A methionine at the end of a short helix, set between a glycine and another methionine, is the most distinctive residue of this site. It belongs to the target, the oligo-beta-mannoside-specific EIIB component of a bacterial phosphotransferase system (PTS).

Target sequence: MKTRIMLICAAGMSTSLLVTKMIKAAQELGEEVEIFALPFSEGEKIISTVDCILLGPQVRYAKPEVEKAIKETGKNIPFDVIEMKDYGMMDGKAVYNFAKKLMNK

Starting binder, a 66-residue miniprotein: SLARRMLRGMRRFQRQGYSKEEAHERAREELMRSLGIPPDGEDEDDNDPLKQKLYFLFYLTIVLYL

Predicted complex (target, then binder):
Amino acid sequence: MKTRIMLICAAGMSTSLLVTKMIKAAQELGEEVEIFALPFSEGEKIISTVDCILLGPQVRYAKPEVEKAIKETGKNIPFDVIEMKDYGMMDGKAVYNFAKKLMNK
Amino acid sequence: SLARRMLRGMRRFQRQGYSKEEAHERAREELMRSLGIPPDGEDEDDNDPLKQKLYFLFYLTIVLYL
């Protein structure tokens, strides 16, 4: 089964670029993943289907609402905010590794 | 200001024919080097206030201009 990682960010070209770089990092490690980005209103509807949630720094304020939505699913889905450095540098490998760390501790 | 320098660099590289993404990367590297910060170097102190300002600036220019 593929690991599904959802980014909650403002939609746009910059988010698509980061996702593309994360997918490339996973491919270089030979790992099968599904990585995509949605705004919170859309992502909220499918939280129960994902293995990890990453929040873009611009939506850090939504962290309590994401936490509440996760609790409503009854699942333990790890989530945290992407570091400003990694987003600003477009470091898809660092962001992918961050997601893996959240899922494996 | 750092913001003006970053935007100027992005605009300059775009005028040279680079894509928005490549222009951003080149402008980012140019600005960091101009401040004595190696863009690809092993980084010992990410908590440096100047580096934190740069990361935020790079983030903002991505969100606003890409």

That residue is Met89, which shares the target surface with Met84, Lys85, Tyr87, Gly88 and Met90, near Ser14, Leu17 and Gln58. The binder faces them with its second and third helices. All structures and binding outcomes here are computer predictions, not measurements. Each candidate is made from and compared with the reference, the best design so far, initially the starting binder.

Problem. Binder Ile62, in helix 3, lies against target Ser14, Tyr87, Gly88 and Met90. Binder His24 grazes target Gly88, and the binder's terminal Leu66 brushes target Met13 and Ser14. What does H24Y/I62R/L66K do?

Solution. The predicted effect is negative. Tyr24 and Arg62 hydrogen-bond to the target backbone at Gly88 and Ser14 respectively, and Lys66 meets Met13. Placing a charge against Tyr87 and Met90 may cost more than these bonds return, though no single edit can be blamed.

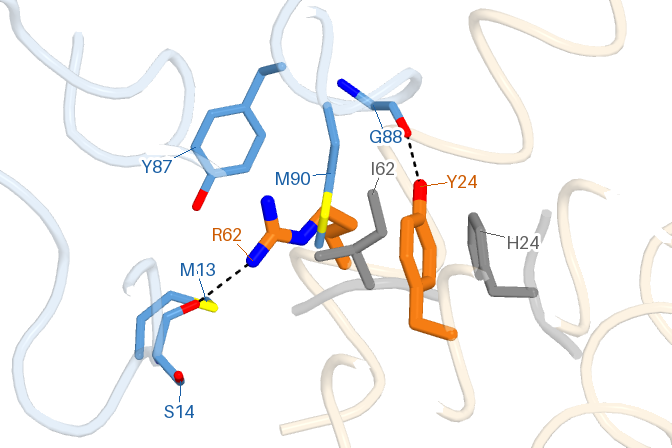
I62R and H24Y beside target Met13, Ser14, Tyr87, Gly88 and Met90, with old side chains gray, new ones orange and target residues blue. These views use one predicted model apiece and draw its polar contacts as dashes; only those that persist from model to model count as bonds in the text.

Problem. Binder Phe56, in helix 3, rests on target Met84. How does F56R fare?

Solution. Predicted binding is essentially unchanged, and the reference stays. Arg56 still touches Met84, so its aliphatic stem probably substitutes for the ring.

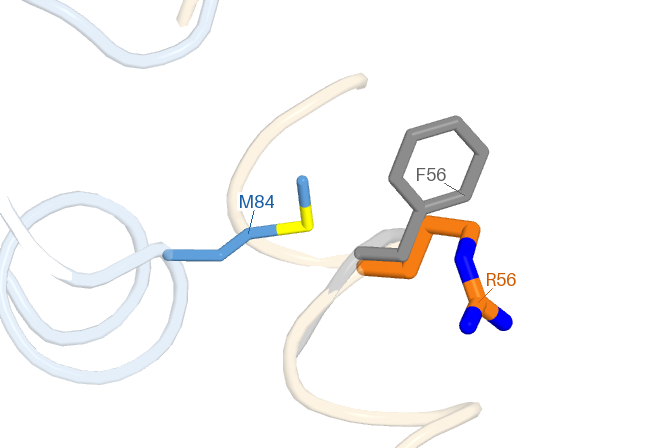
F56R beside target Met84.

Problem. Target Met89 is touched by binder Arg28 in helix 2, faintly by loop residue Pro39, and by Phe58 in helix 3, which also covers target Gly88. What follows from R28W/P39V/F58L?

Solution. This combination is expected to hurt badly. No reliable bound arrangement emerges, so new contacts cannot be read. Reshaping several neighbors of Met89 at once may spoil the fit around it.

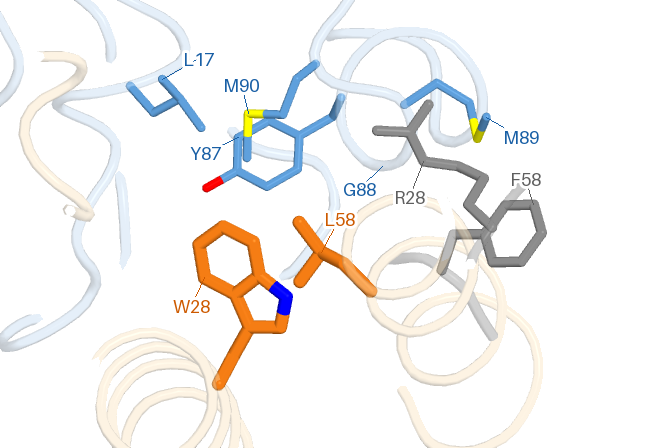
F58L and R28W with target Leu17, Tyr87, Gly88, Met89 and Met90.

Problem. What happens when I62T alone alters the binder isoleucine that meets target Ser14, Tyr87, Gly88 and Met90?

Solution. The predicted effect is neutral, and the edit is not kept. Thr62 retains Tyr87 and hydrogen-bonds to the Gly88 backbone, while binder Met32 and Phe58 lose touch with target Met89. The new bond may offset the lost packing.

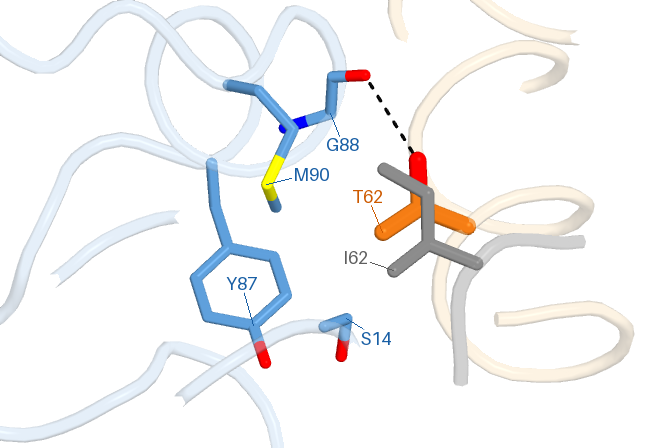
I62T with target Ser14, Tyr87, Gly88 and Met90.

Problem. Binder Met32, in helix 2, contacts target Met89; binder Phe58 covers target Gly88 and Met89; binder Leu66 skims target Met13 and Ser14. How does M32V/F58L/L66S compare?

Solution. It is expected to hurt. Val32 still reaches Met89, but Leu58 keeps only Gly88, and Ser66 remains peripheral. Thinner coverage of Met89 is a plausible cause, although the edits are not separated.

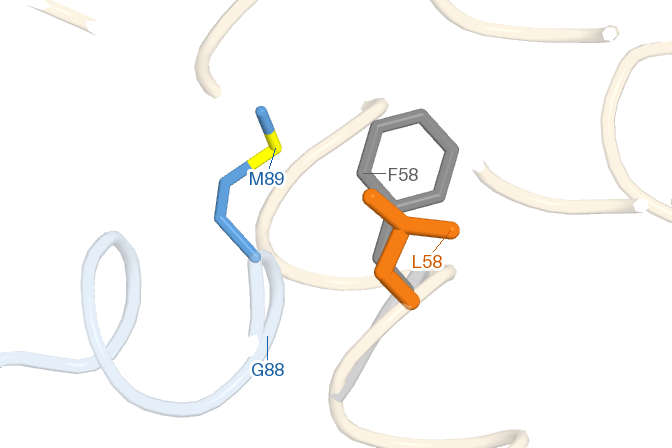
F58L against target Gly88 and Met89.

Problem. Binder Tyr55, in helix 3, lies across target Lys85 and Met89. What does Y55Q do?

Solution. Its predicted effect is negative. Gln55 touches both partners, but packing is lost between binder Asp46 and target Lys85, and between binder Tyr59 and target Gln58, even as binder Glu21 gains hydrogen bonds. The rigid ring probably seats this region better than a flexible amide.

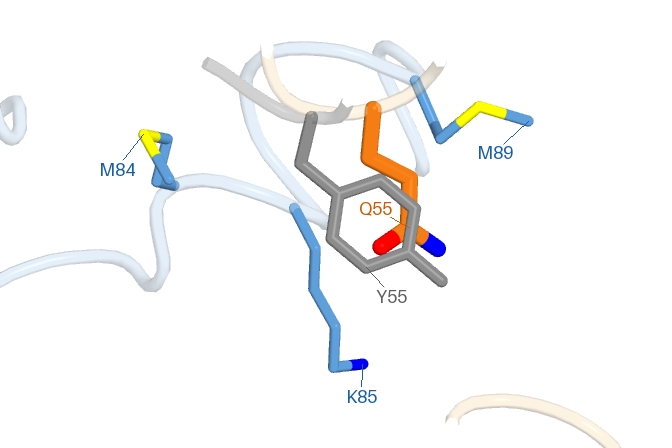
Y55Q near target Met84, Lys85 and Met89.

Problem. Binder Asp46, in a loop, forms a salt bridge with target Lys85. Binder Tyr59, in helix 3, contacts target Pro57, Gln58, Met84 and Tyr87 and hydrogen-bonds to the Gln58 backbone, while binder Leu66 hardly reaches the target. What about D46K/Y59A/L66W?

Solution. The predicted effect is strongly negative, with no dependable model of the complex. Lys46 could repel Lys85, and alanine removes a ring and its hydroxyl, but each edit's share is unknown.

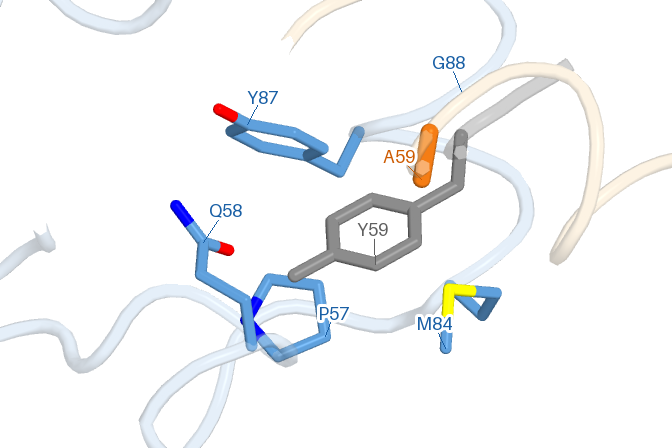
Y59A with target Pro57, Gln58, Met84, Tyr87 and Gly88.

Problem. Binder Glu21, in helix 2, leans on target Leu17. What is the effect of E21F?

Solution. This single edit is expected to hurt severely, and the binder can no longer be placed with confidence. Despite the neighboring leucine, the spot may lack room for a ring or need a hydrogen-bond acceptor near the target's Ser14 loop.

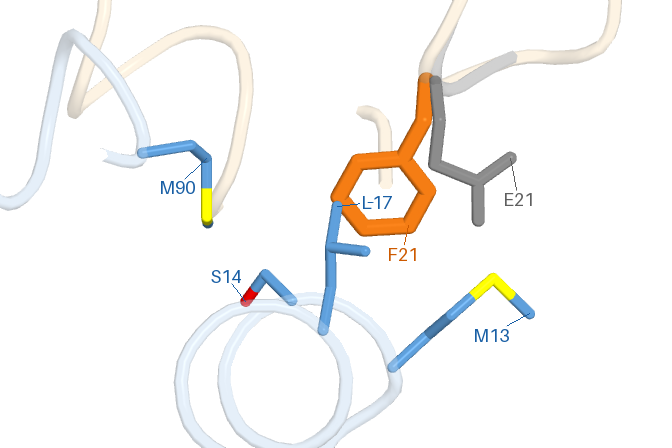
E21F overlaid on the reference pose, with target Met13, Ser14, Leu17 and Met90.

Problem. In the binder, His24 grazes target Gly88, loop residue Glu44 has no steady partner, and Phe56 rests on target Met84. How does H24F/E44D/F56Q fare?

Solution. Little change is predicted, so the reference stands. Phe24 only brushes target Gly88 and Met90, Asp44 stays unengaged, and Gln56 keeps Met84. Again, position 56 seems not to need an aromatic ring.

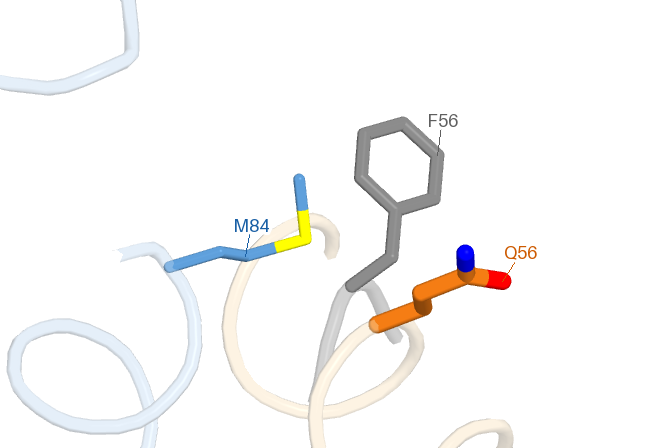
F56Q beside target Met84.

Problem. Binder Phe58 and Ile62 together cover target Ser14 and Tyr87 through Met90, with binder Leu66 at the fringe. What does F58L/I62S/L66H do?

Solution. A large negative effect is predicted, and no trustworthy pose remains. Shrinking two side chains a helical turn apart may remove too much nonpolar surface, though His66 could also contribute.

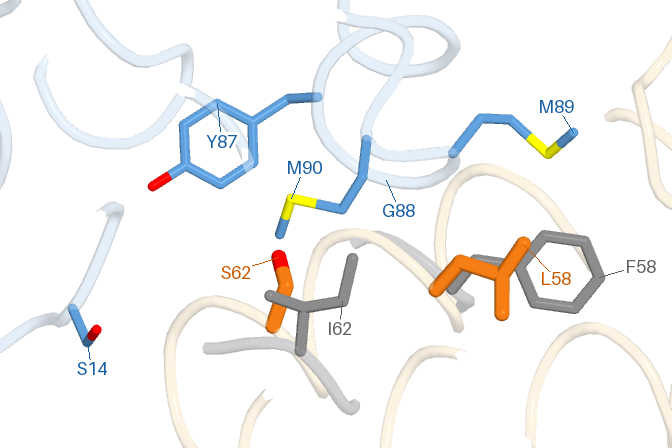
I62S and F58L with target Ser14, Tyr87, Gly88, Met89 and Met90.

Problem. Binder Arg28 lies alongside target Met89. How does R28Q compare?

Solution. The edit is expected to hurt. Gln28 keeps the Met89 contact and even adds a hydrogen bond to the target's Gly88 backbone, so the contacts do not explain the loss.

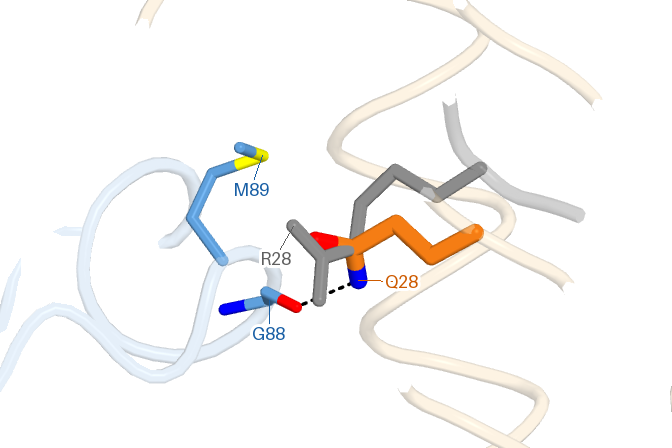
R28Q beside target Gly88 and Met89.

Problem. Binder His24 only just reaches target Gly88. What does H24Y do by itself?

Solution. The predicted effect is negligible, and histidine stays. Tyr24 hydrogen-bonds to the Gly88 backbone, perhaps merely replacing a bond to water. This suggests that the first candidate's loss involves I62R, L66K or both.

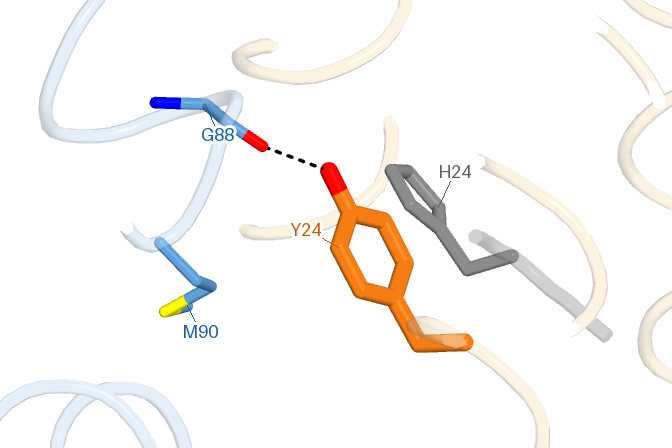
H24Y near target Gly88 and Met90.

Problem. Along binder helix 3, Tyr55 touches target Lys85 and Met89, Phe58 touches Gly88 and Met89, and Ile62 touches Ser14, Tyr87, Gly88 and Met90. What comes of Y55L/F58Y/I62L?

Solution. Together they are expected to hurt greatly, leaving the bound position uncertain. The face stays largely hydrophobic, so side-chain shape probably matters here as well as polarity.

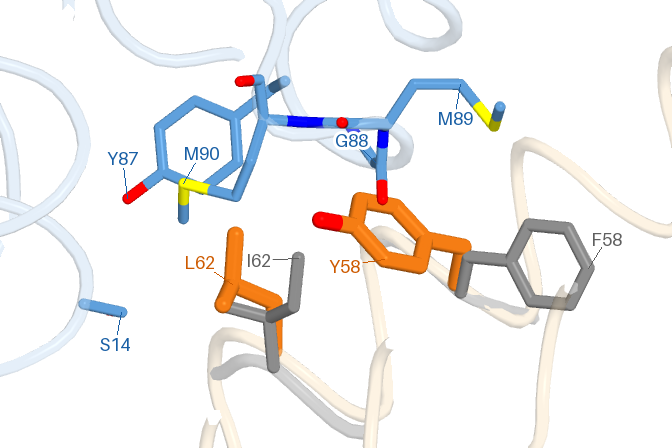
I62L and F58Y overlaid on the reference pose, with target Ser14 and Tyr87 through Met90.

Problem. Binder Tyr59 contacts target Pro57, Gln58, Met84 and Tyr87, with a hydrogen bond to the Gln58 backbone. What does Y59S do?

Solution. The predicted effect is positive, and this candidate becomes the reference. Ser59 keeps Tyr87 and hydrogen-bonds to the target backbone at Met84 and Gly88, while binder Val63 now meets Gln58. A short side chain with a hydroxyl may let the helix settle closer; the alanine tried earlier could offer no such side-chain bonds.

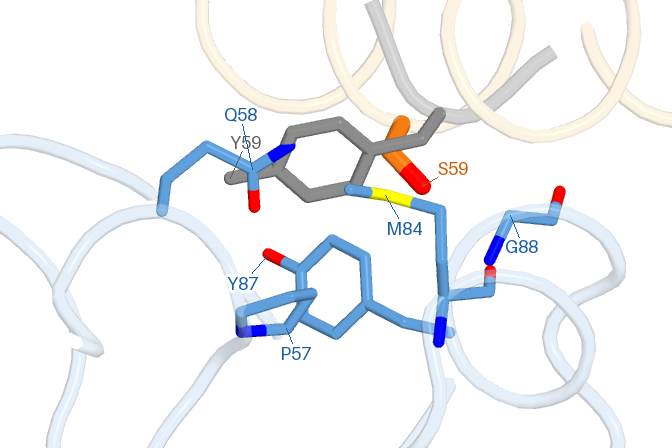
Y59S with target Pro57, Gln58, Met84, Tyr87 and Gly88.

Problem. Binder Ser59 now bonds to target Met84 and Gly88, binder Phe56 touches Met84, and binder Thr61, also in helix 3, has no steady target contact. How does F56R/S59Y/T61V fare?

Solution. It is expected to hurt, so serine stays. Arg56 holds Met84, Val61 is unengaged, and Tyr59 regains its old contacts at the expense of the serine's bonds and binder Val63's packing. Since F56R was neutral earlier, the reversion is a likely cause, although T61V is untested alone.

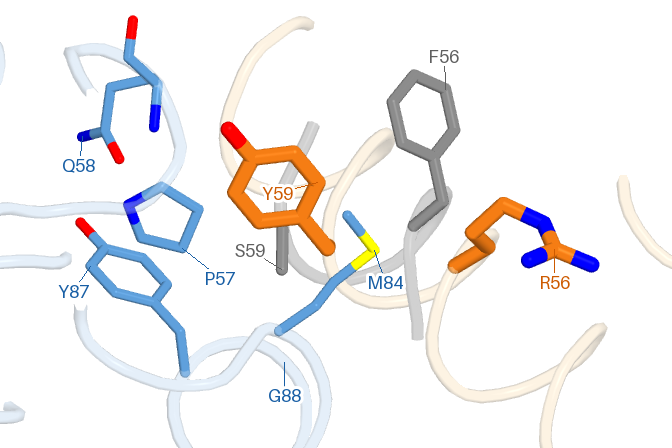
S59Y and F56R with target Pro57, Gln58, Met84, Tyr87 and Gly88.

Problem. In binder helix 2, Glu25 forms a salt bridge with target Lys21, and Glu29 has no steady partner. Binder Ser59 bonds to target Met84 and Gly88. How does E25D/E29K/S59Y fare?

Solution. It is expected to help, and all three edits enter the reference. Asp25 keeps the salt bridge and adds contact with target Leu17, while binder Glu21 gains hydrogen bonds to target Ser14 and the Thr15 backbone. Tyr59 resumes its original contacts, and Lys29 makes no lasting ones. The shorter aspartate may draw helix 2 inward, but its effect cannot be separated from the charge reversal at 29.

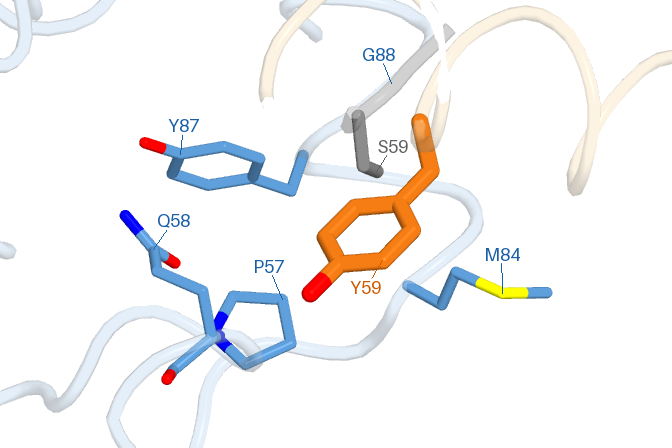
S59Y among target Pro57, Gln58, Met84, Tyr87 and Gly88.

Problem. Binder His24 now sits against target Met90, binder Pro39 skims target Met89, and binder Met6, in helix 1, makes no steady target contact. What does M6F/H24W/P39D do?

Solution. The predicted effect is sharply negative. Trp24 touches target Leu17 and Met90, while Phe6 and Asp39 gain nothing. Binder Glu21 loses its packing with target Ser14 and its bonds to the Thr15 and Ser16 backbone. The bulky indole may displace Glu21, though the other edits could share the blame.

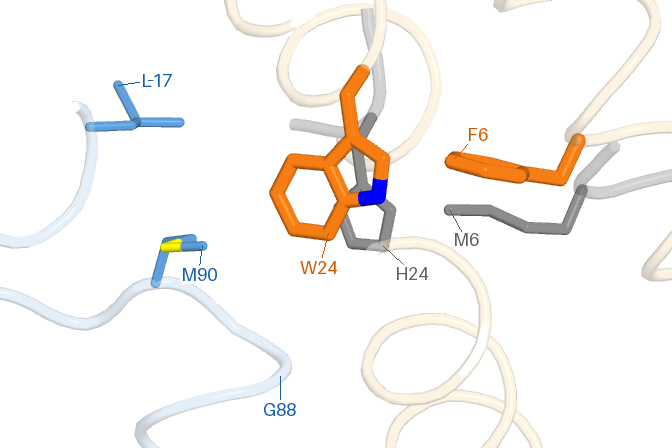
H24W and M6F with target Leu17, Gly88 and Met90.

Problem. Binder Asp25 engages target Leu17 and Lys21, binder Tyr55 spans target Lys85 and Met89, and binder Ile62 covers target Tyr87, Gly88 and Met90. What follows from D25P/Y55L/I62E?

Solution. This candidate is expected to hurt a great deal and yields no credible docking. Proline removes the acid and may distort helix 2, leucine offers less surface than tyrosine, and glutamate brings charge to a largely nonpolar patch. Any of these could contribute.

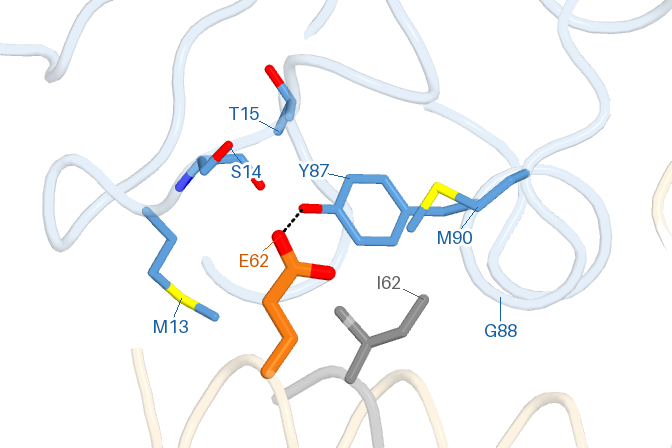
I62E with target Met13, Ser14, Thr15, Tyr87, Gly88 and Met90.

The best design overall is the E25D/E29K/S59Y candidate: SLARRMLRGMRRFQRQGYSKEEAHDRARKELMRSLGIPPDGEDEDDNDPLKQKLYFLFYLTIVLYL

Because position 59 returns to tyrosine, it differs from the start only by E25D/E29K. Its predicted binding is far better than that of the starting binder, and its interface is modelled with confidence.

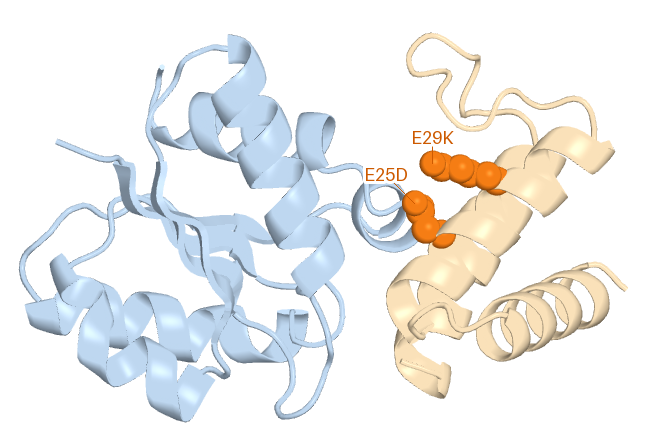
The whole final complex, with the target pale blue, the binder pale orange and the side chains changed by E25D/E29K as orange spheres.

The predictions favor a binder that combines a polar anchor with a closely fitted nonpolar face. The anchor is binder Glu21, which hydrogen-bonds to target Ser14 and Ser16 and to the backbone from Thr15 to Leu17. Beside it, an acid at binder position 25 pairs with target Lys21, and the best combination seen is Asp25 with Lys29.

Around target Met89, the predictions favor keeping binder Arg28, Met32, Tyr55 and Phe58, with direct single-edit evidence for the arginine and the tyrosine. Binder Asp46 pairs with target Lys85, and binder position 62 suits an uncharged, beta-branched isoleucine or threonine against target Tyr87. Binder position 59 accepts tyrosine or serine, both able to bond to the target backbone; serine is predicted to do better in the starting binder and is untested with Asp25 and Lys29. Binder position 56 tolerates long polar side chains, and position 24 tolerates phenylalanine or tyrosine.

The predictions argue against phenylalanine at binder position 21 and, on the evidence of combined edits only, against tryptophan at 24, proline at 25, a charge at 62, or reshaping several residues of the nonpolar face at once.